# Designing a nanobody against the oxytetracycline polyketide synthase acyl carrier protein

The target is the oxytetracycline polyketide synthase acyl carrier protein from Actinomycetes: MTTRELLSLDDLRRILREAAGDDDTVDIDGDILDTPFVELGFDSLAILETVSRVSREFSVALPDEVVERCDTPRAFLEDVNRTLTGV

The starting nanobody, numbered sequentially along its chain, is: QVQLQESGGGLVQTGGSLRLSCKASGRTSDILIAAWSRQAPGKQREFVASIWIDSGSTYYSGSVKGRFTVSRDNAKETVYLQMNDLKPEDSAVYYCAAEVASNPGGRLTADDYWGRGTQVTVSS

Structure prediction before any mutation:
């Protein structure tokens, strides 16, 4: 039995805030799972930075295509956690 | 805590179909991801397909996409792999796996659980 850390929604919220910098107009504390990142106020540069930060923090290789195929927090969490579990 | 039991393997001719089942028991409500992997003699185990239990989102390896379908029946605690258009290179032991949530110390973590496997043999 192998135990591994996964990316939680709260982890993603924290990292999104770090990647976006000092943008207080973005409300991501609510029910955001199915709201596209662009509607949450994140551009592709912020999402690329988020991917980079997740890759570093969780020691996982994430291809840039994650930005293109994952338009919501749910899709992002699923994609990252599938990679982390290897399934 | 979670036990997985595969069934449905057997001998089938090229072009045929099989449906594998994976019955989960124990603390099944914490299963996040169910997956199928396979291992042929002399090869490393490889990912086949997975399904997120909550959303139903599915993922496939390139070698099986379009031919295999993973699905779930949460009421029966069972995950399926429908394998169509089978080829000799699909011959392998197929394993069911589950990623089961655990939350020690408040961080999201998951534990791997694996079944014992079921043999699929595709003849020419």
């Amino acid at each position: 039995m192998t135990t591994r850390e996964l990316l939680s929604l709260d982890d993603l919220r924290r990292i999104l805030r770090e990647a976006a910098g000092d943008d207080d107009t973005v409300d991501i504390d609510g029910d955001i799972l199915d709201t596209p990142f662009v509607e949450l106020g994140f551009d592709s540069l912020a999402i690329l930075e988020t991917v980079s930060r997740v890759s570093r923090e969780f020691s996982v290789a994430l291809p840039d295509e994650v930005v293109e195929r994952c338009d919501t927090p749910r899709a992002f969490l699923e994609d990252v956690n599938r990679t982390l579990t290897g399934v | 805590q979670v036990q997985l039991q595969e069934s449905g393997g057997g001998l089938v001719q090229t072009g045929g179909s099989l449906r594998l089942s994976c019955k989960a028991s124990g603390r099944t409500s914490d299963i996040l991801i169910a997956a199928w992997s396979r291992q042929a003699p002399g090869k490393q185990r490889e990912f086949v397909a997975s399904i997120w239990i909550d959303s139903g989102s599915t993922y496939y390896s390139g070698s099986v996409k379009g031919r295999f379908t993973v699905s779930r029946d949460n009421a029966k605690e069972t995950v399926y792999l429908q394998m169509n258009d089978l080829k000799p290179e699909d011959s392998a032991v197929y394993y069911c796996a589950a990623e089961v949530a655990s939350n020690p110390g408040g961080r999201l973590t998951a534990d791997d659980y694996w079944g014992r496997g079921t043999q699929v043999t595709v003849s020419s």

All structures and outcomes here are computed predictions, untested by experiment.

1. Problem: What happens when the binder takes S55R in CDR2 and R107M in CDR3? Solution: The pair is predicted to destabilize the complex greatly. In the starting design, Ser55 hydrogen-bonds to target Glu78, and Arg107 forms salt bridges with target Glu5, Asp11 and Glu57. Methionine cannot replace that charge, but the mutant cannot be placed reliably, so its contacts are unknown.

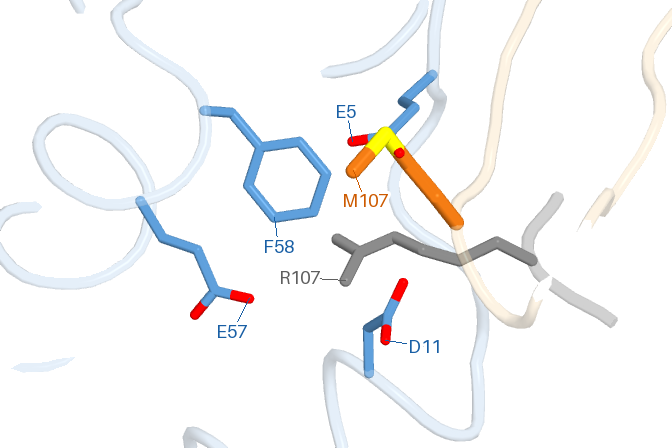
R107M is overlaid on the earlier design's pose, with the old side chain gray, the new one orange, and target Glu5, Asp11, Glu57 and Phe58 blue. Throughout, dashed lines are the polar contacts of just the one model drawn; a bond that most other predictions lack is treated as absent in the text.

2. Problem: How does E99I in CDR3 affect the starting design? Solution: It is predicted to stabilize the complex, and this mutant becomes the running best. Both Glu99 and Ile99 rest against target Thr85, so the gain may come from putting a nonpolar side chain where a charge has no partner. It comes even though binder Asp111 and Asp112 lose contacts with target Met1 and Thr2.

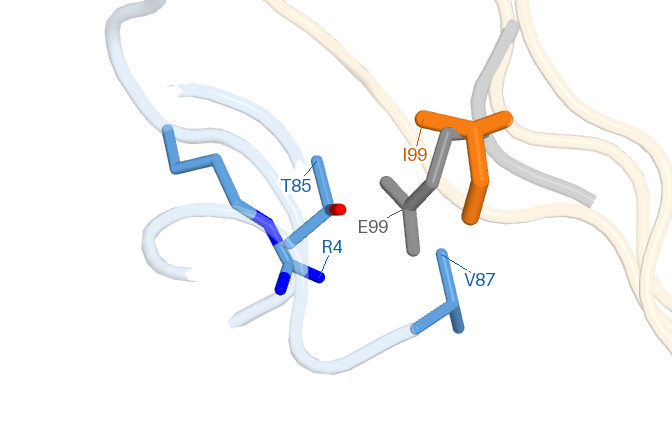
E99I is shown with target Arg4, Thr85 and Val87.

3. Problem: What do S55D and S57D do together in CDR2? Solution: They are predicted to destabilize the complex. Each binder serine hydrogen-bonds to target Glu78, whereas each aspartate brings a negative charge close to it. Trading hydroxyl donors for repelling carboxylates is the likely cost.

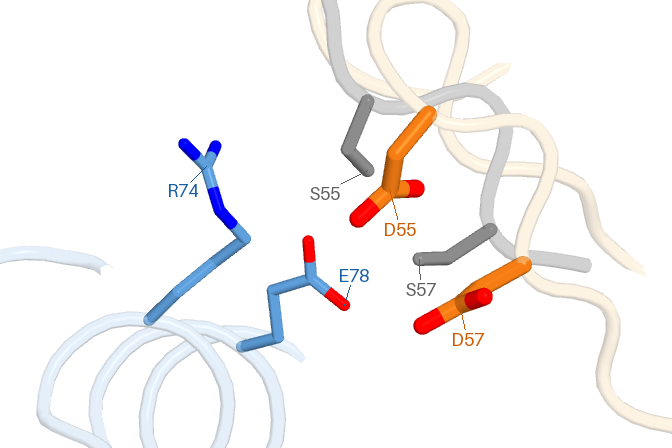
S55D and S57D appear beside target Arg74 and Glu78.

4. Problem: How does I99H in CDR3 compare with the running best? Solution: Histidine is predicted to destabilize the complex. Ile99 lies against target Thr85, while His99 leans on target Val87 instead. Although the binder gains contacts elsewhere, this site seems to suit an aliphatic side chain better than a polar ring or the original acid.

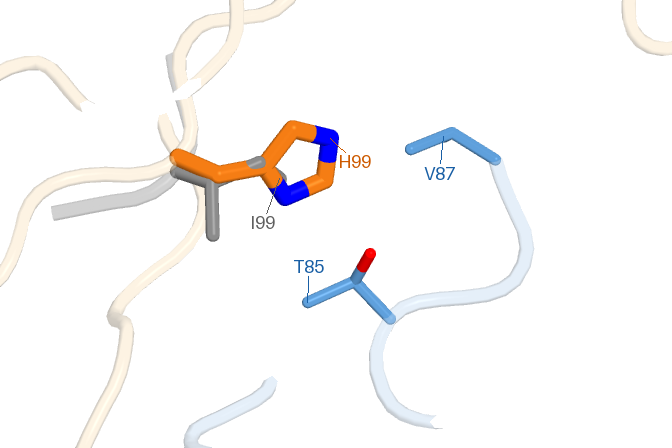
I99H is drawn with target Thr85 and Val87.

5. Problem: What follows from S55E and Y59F in CDR2, with T109I in CDR3? Solution: The prediction is a less stable complex. Glu55 forms a salt bridge with target Arg74, but exchanges serine's hydrogen bond to target Glu78 for a close like charge, a plausible penalty. Phe59 keeps tyrosine's contact with target Arg82, and Ile109 touches target Thr3 in place of Glu5.

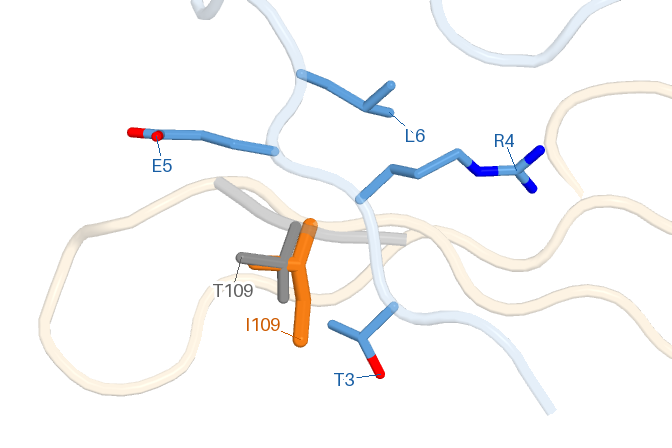
T109I is shown along target Thr3, Arg4, Glu5 and Leu6.

6. Problem: What is the effect of R107F alone in CDR3? Solution: This mutation is predicted to destabilize the complex. Arg107 both lies against target Glu5 and forms a salt bridge with it, while Phe107 only grazes it. The acidic patch appears to favor a positive charge, which a hydrophobic ring cannot supply.

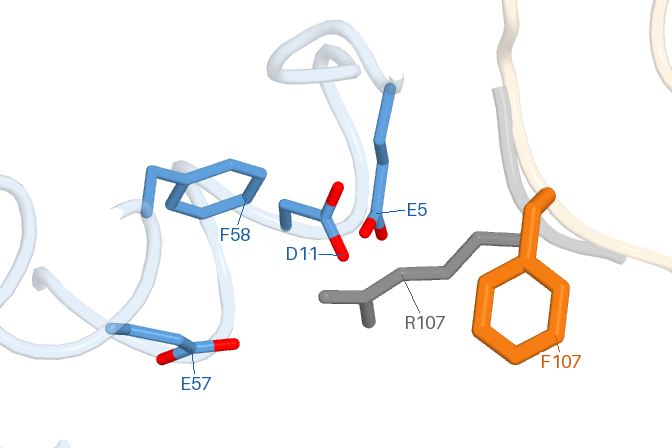
R107F is shown with target Glu5, Asp11, Glu57 and Phe58.

7. Problem: How does a mutant with S57R in CDR2 and T109S and D112M in CDR3 fare? Solution: The combination is predicted to destabilize the complex. Arg57 gives up the hydrogen bond to target Glu78 for a salt bridge with target Asp79, and bonds to the backbone of target Arg69 near that residue's positive charge. Ser109 loses threonine's packing against target Glu5. Met112 makes a backbone bond with target Thr2 but lacks the salt bridge to target Arg4. The losses presumably outweigh the gains.

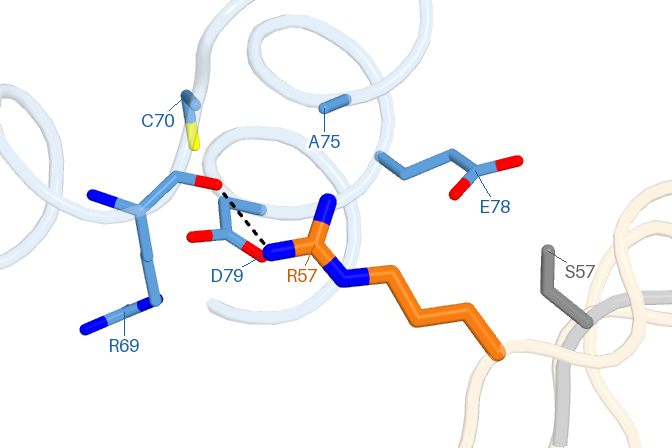
S57R appears with target Arg69, Cys70, Ala75, Glu78 and Asp79.

8. Problem: What about S57V and Y59Q in CDR2, with D112Q in CDR3? Solution: A large destabilization is predicted, and the binding arrangement is too uncertain to read. The mutations remove the hydroxyl that bonds to target Glu78, the ring against target Arg82 and the charge paired with target Arg4. Any of these losses could contribute.

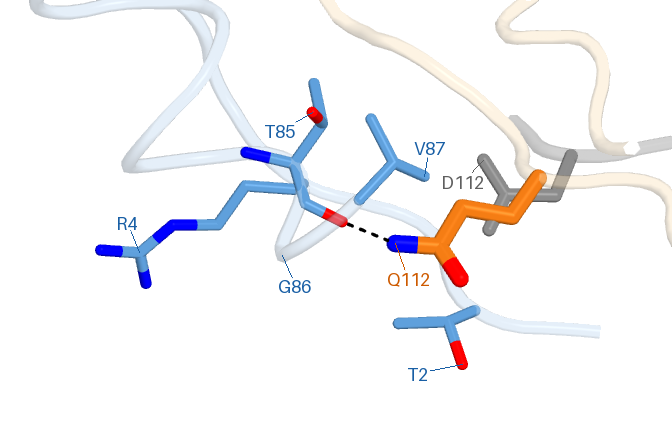
D112Q is drawn with target Thr2, Arg4, Thr85, Gly86 and Val87.

9. Problem: What comes of pairing W52F and D54E in CDR2? Solution: Together they are predicted to stabilize the complex, and both join E99I in the running best. Phe52 keeps tryptophan's packing against target Glu78 and Arg82, though not Asn81. Asp54 has no lasting contact, whereas Glu54 forms a salt bridge with target Arg74. Its extra methylene probably supplies the reach, but neither mutation is tested alone.

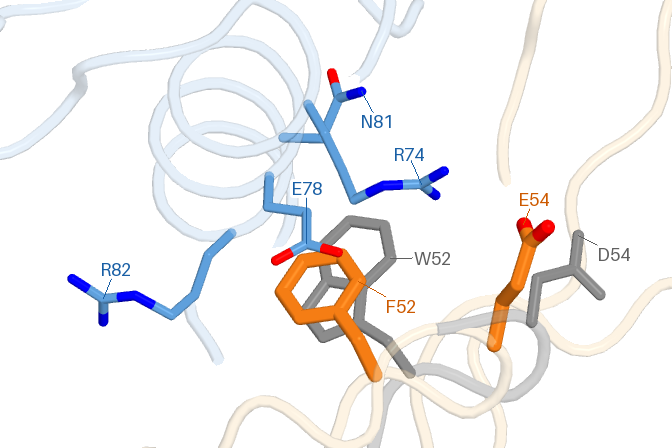
W52F and D54E are shown with target Arg74, Glu78, Asn81 and Arg82.

10. Problem: Does S55N in CDR2 make a difference? Solution: Yes, it is predicted to destabilize the complex. Asn55 hydrogen-bonds to target Glu78 just as Ser55 does, so the contacts do not explain the result.

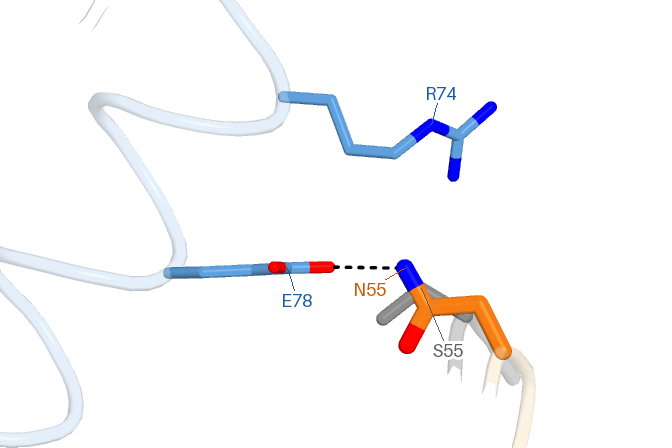
S55N appears beside target Arg74 and Glu78.

11. Problem: Where do S55G in CDR2 and R107L in CDR3 lead? Solution: The complex is predicted to be destabilized. Gly55 has no hydroxyl to offer target Glu78, and Leu107 still touches target Glu5 but cannot form a salt bridge. Both lost polar interactions may matter, as may contacts lost elsewhere with target Met1 and Val87.

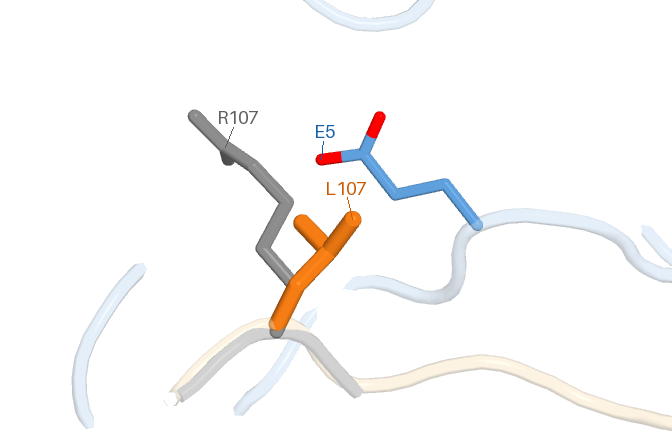
R107L is shown with target Glu5.

12. Problem: How does the complex respond to F52H in CDR2 and A110L in CDR3? Solution: This pair is predicted to destabilize it severely, leaving no trustworthy placement for the binder. In the running best, Phe52 covers target Glu78 and Arg82, while Ala110 sits against target Leu6 and shares a backbone hydrogen bond with target Arg4. Leucine may crowd that close pairing, and the more polar histidine may pack less well.

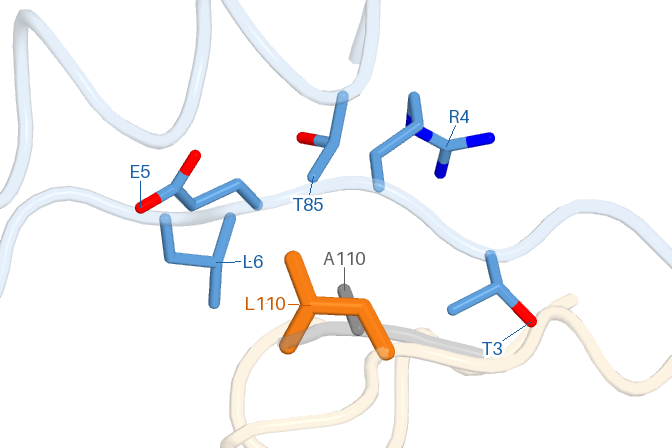
A110L is overlaid on the earlier design's pose, with target Thr3, Arg4, Glu5, Leu6 and Thr85.

13. Problem: What results from Y59R in CDR2 with D112E in CDR3? Solution: Predicted stability is about unchanged, and the running best stays. Arg59 keeps tyrosine's contact with target Arg82 and adds a hydrogen bond to the backbone of target Val87, while Glu112 loses the salt bridge to target Arg4. Binder Ser50 and Ser57 gain bonds to target Arg82, but Ser57 releases target Glu78. These changes may roughly cancel.

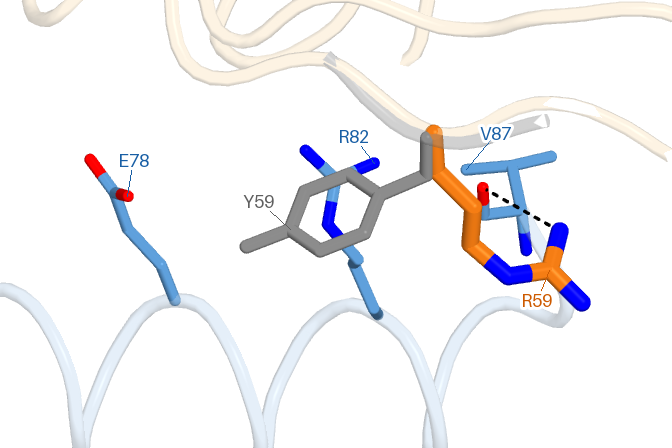
Y59R is drawn with target Glu78, Arg82 and Val87.

14. Problem: What if CDR3 takes L108H and D111Q? Solution: These mutations are predicted to destabilize the complex. His108 retains leucine's backbone bond with target Leu6 and its packing against target Leu6 and Ser8. Gln111 loses aspartate's hydrogen bond to target Thr3. That loss is one possible cause, and a polar ring beside the target's leucine is another.

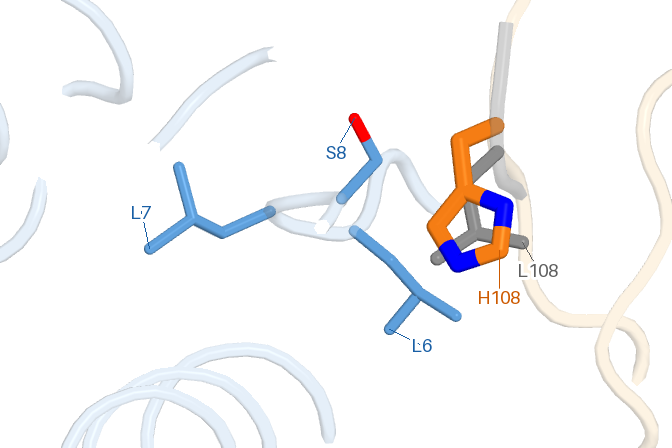
L108H appears with target Leu6, Leu7 and Ser8.

15. Problem: How do L32Y in CDR1, S57T in CDR2 and T109L in CDR3 act together? Solution: They are predicted to stabilize the complex, and all three enter the running best. Leu32 only brushes target Leu6, whereas Tyr32 packs against target Leu6 and Asn81 and hydrogen-bonds to the latter. Thr57 preserves the bond to target Glu78, and Leu109 lies against target Glu5 instead of Thr3 and Arg4. CDR3 also gains contacts with target Thr3, Leu7 and Ser8. Tyrosine's reach from loop to helix may help, but no single mutation can take the credit.

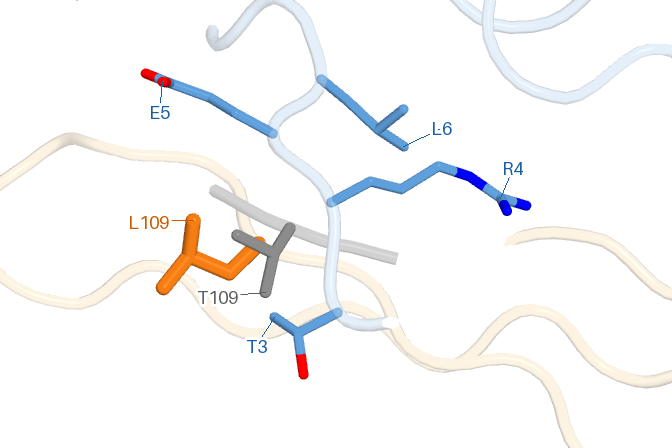
T109L is shown along target Thr3, Arg4, Glu5 and Leu6.

16. Problem: What happens with F52T and Y59R in CDR2? Solution: A much less stable complex is predicted. Thr52 still touches target Glu78 but replaces ring packing against target Arg82 with a hydrogen bond, and Arg59 shifts from that arginine to target Val87. CDR3 also loses contacts with target Thr3, Leu7 and Ser8. Since Y59R is tolerated in mutant 13, losing Phe52, or both rings at once, may be the cause.

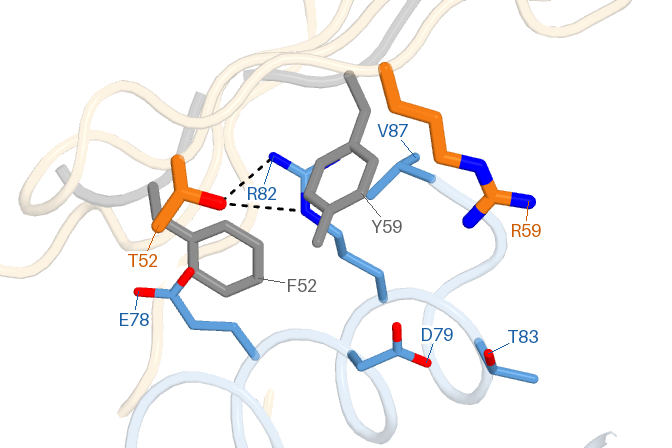
Y59R and F52T are drawn with target Glu78, Asp79, Arg82, Thr83 and Val87.

17. Problem: What is the outcome of A35K in CDR1, S55Q in CDR2 and G106D in CDR3? Solution: The trio is predicted to destabilize the complex greatly. Lys35 touches target Val87 as alanine does, but brings bulk and charge, and binder Ser50 loses its bond to that valine's backbone. Gln55 rests on target Arg74 without bonding to Glu78, and Asp106 lacks glycine's backbone bond to target Ser8. The cost may be spread across these sites.

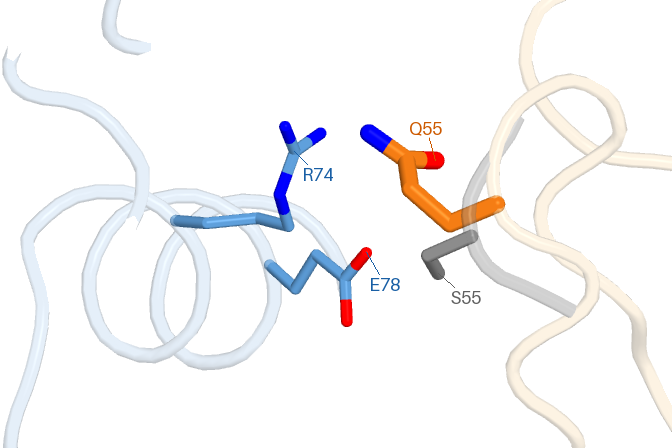
S55Q appears beside target Arg74 and Glu78.

18. Problem: How does F52Y in CDR2 fare with I99Y and L108K in CDR3? Solution: This set is predicted to destabilize the complex. Tyr52 keeps phenylalanine's contacts, reaches target Val87 and bonds to the backbone of target Arg82. Tyr99, like isoleucine, touches target Thr85 and Val87. Lys108 keeps the backbone bond with target Leu6 but loses target Leu7, and binder Gly106 and Asp111 lose hydrogen bonds. A looser CDR3 may outweigh the gains in CDR2.

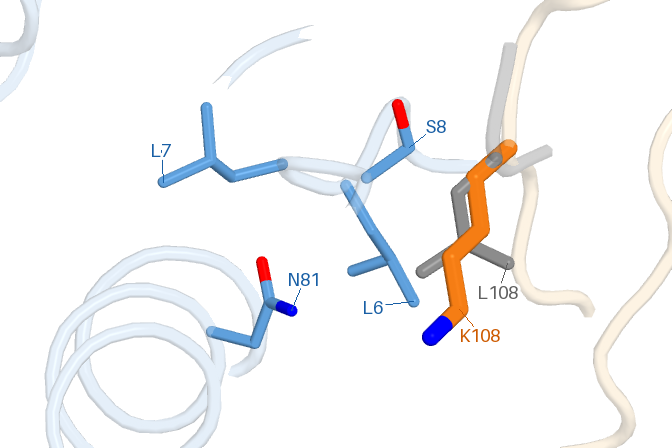
L108K is shown with target Leu6, Leu7, Ser8 and Asn81.

The best design overall is mutant 15, which carries L32Y, W52F, D54E, S57T, E99I and T109L. It is predicted to form a far more stable complex than the starting design, with a confidently modelled interface.

Its sequence is: QVQLQESGGGLVQTGGSLRLSCKASGRTSDIYIAAWSRQAPGKQREFVASIFIESGTTYYSGSVKGRFTVSRDNAKETVYLQMNDLKPEDSAVYYCAAIVASNPGGRLLADDYWGRGTQVTVSS

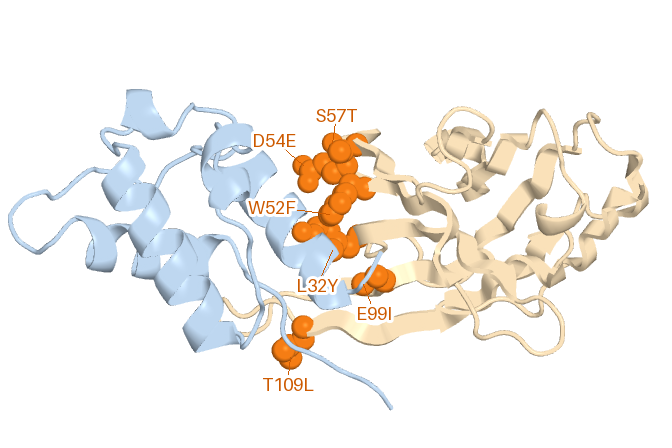
The whole final complex shows the target in pale blue and the binder in pale orange, with side chains that differ from the start as orange spheres.

The predictions favor a binder that holds three parts of this target. Along the target's N-terminal loop, binder Leu108 and Ala110 pair their backbones with Leu6 and Arg4, supported by binder Gly106, Leu109 and Asp111. The favored charges are complementary, with binder Arg107 facing target Glu5 and binder Asp112 facing target Arg4.

On the target's last helix, they favor small hydroxyl side chains at binder positions 55 and 57 for Glu78, glutamate at 54 for Arg74, tyrosine at 32 for Asn81, and aromatic rings at 52 and 59 against Arg82, with some latitude at 59. At the C-terminal end, they favor nonpolar Ile99 against target Thr85 and Val87. Binder Ile33, Ala35 and Phe47 surround that valine, and binder Ser50 bonds to its backbone.

The predictions disfavor acids beside target Glu78, every tested replacement of binder Ser55 or Arg107, and glutamate or histidine at binder position 99. Bulky residues at binder positions 35 and 110 and polar ones at 52 and 108 also look risky, though that evidence comes only from combined mutations.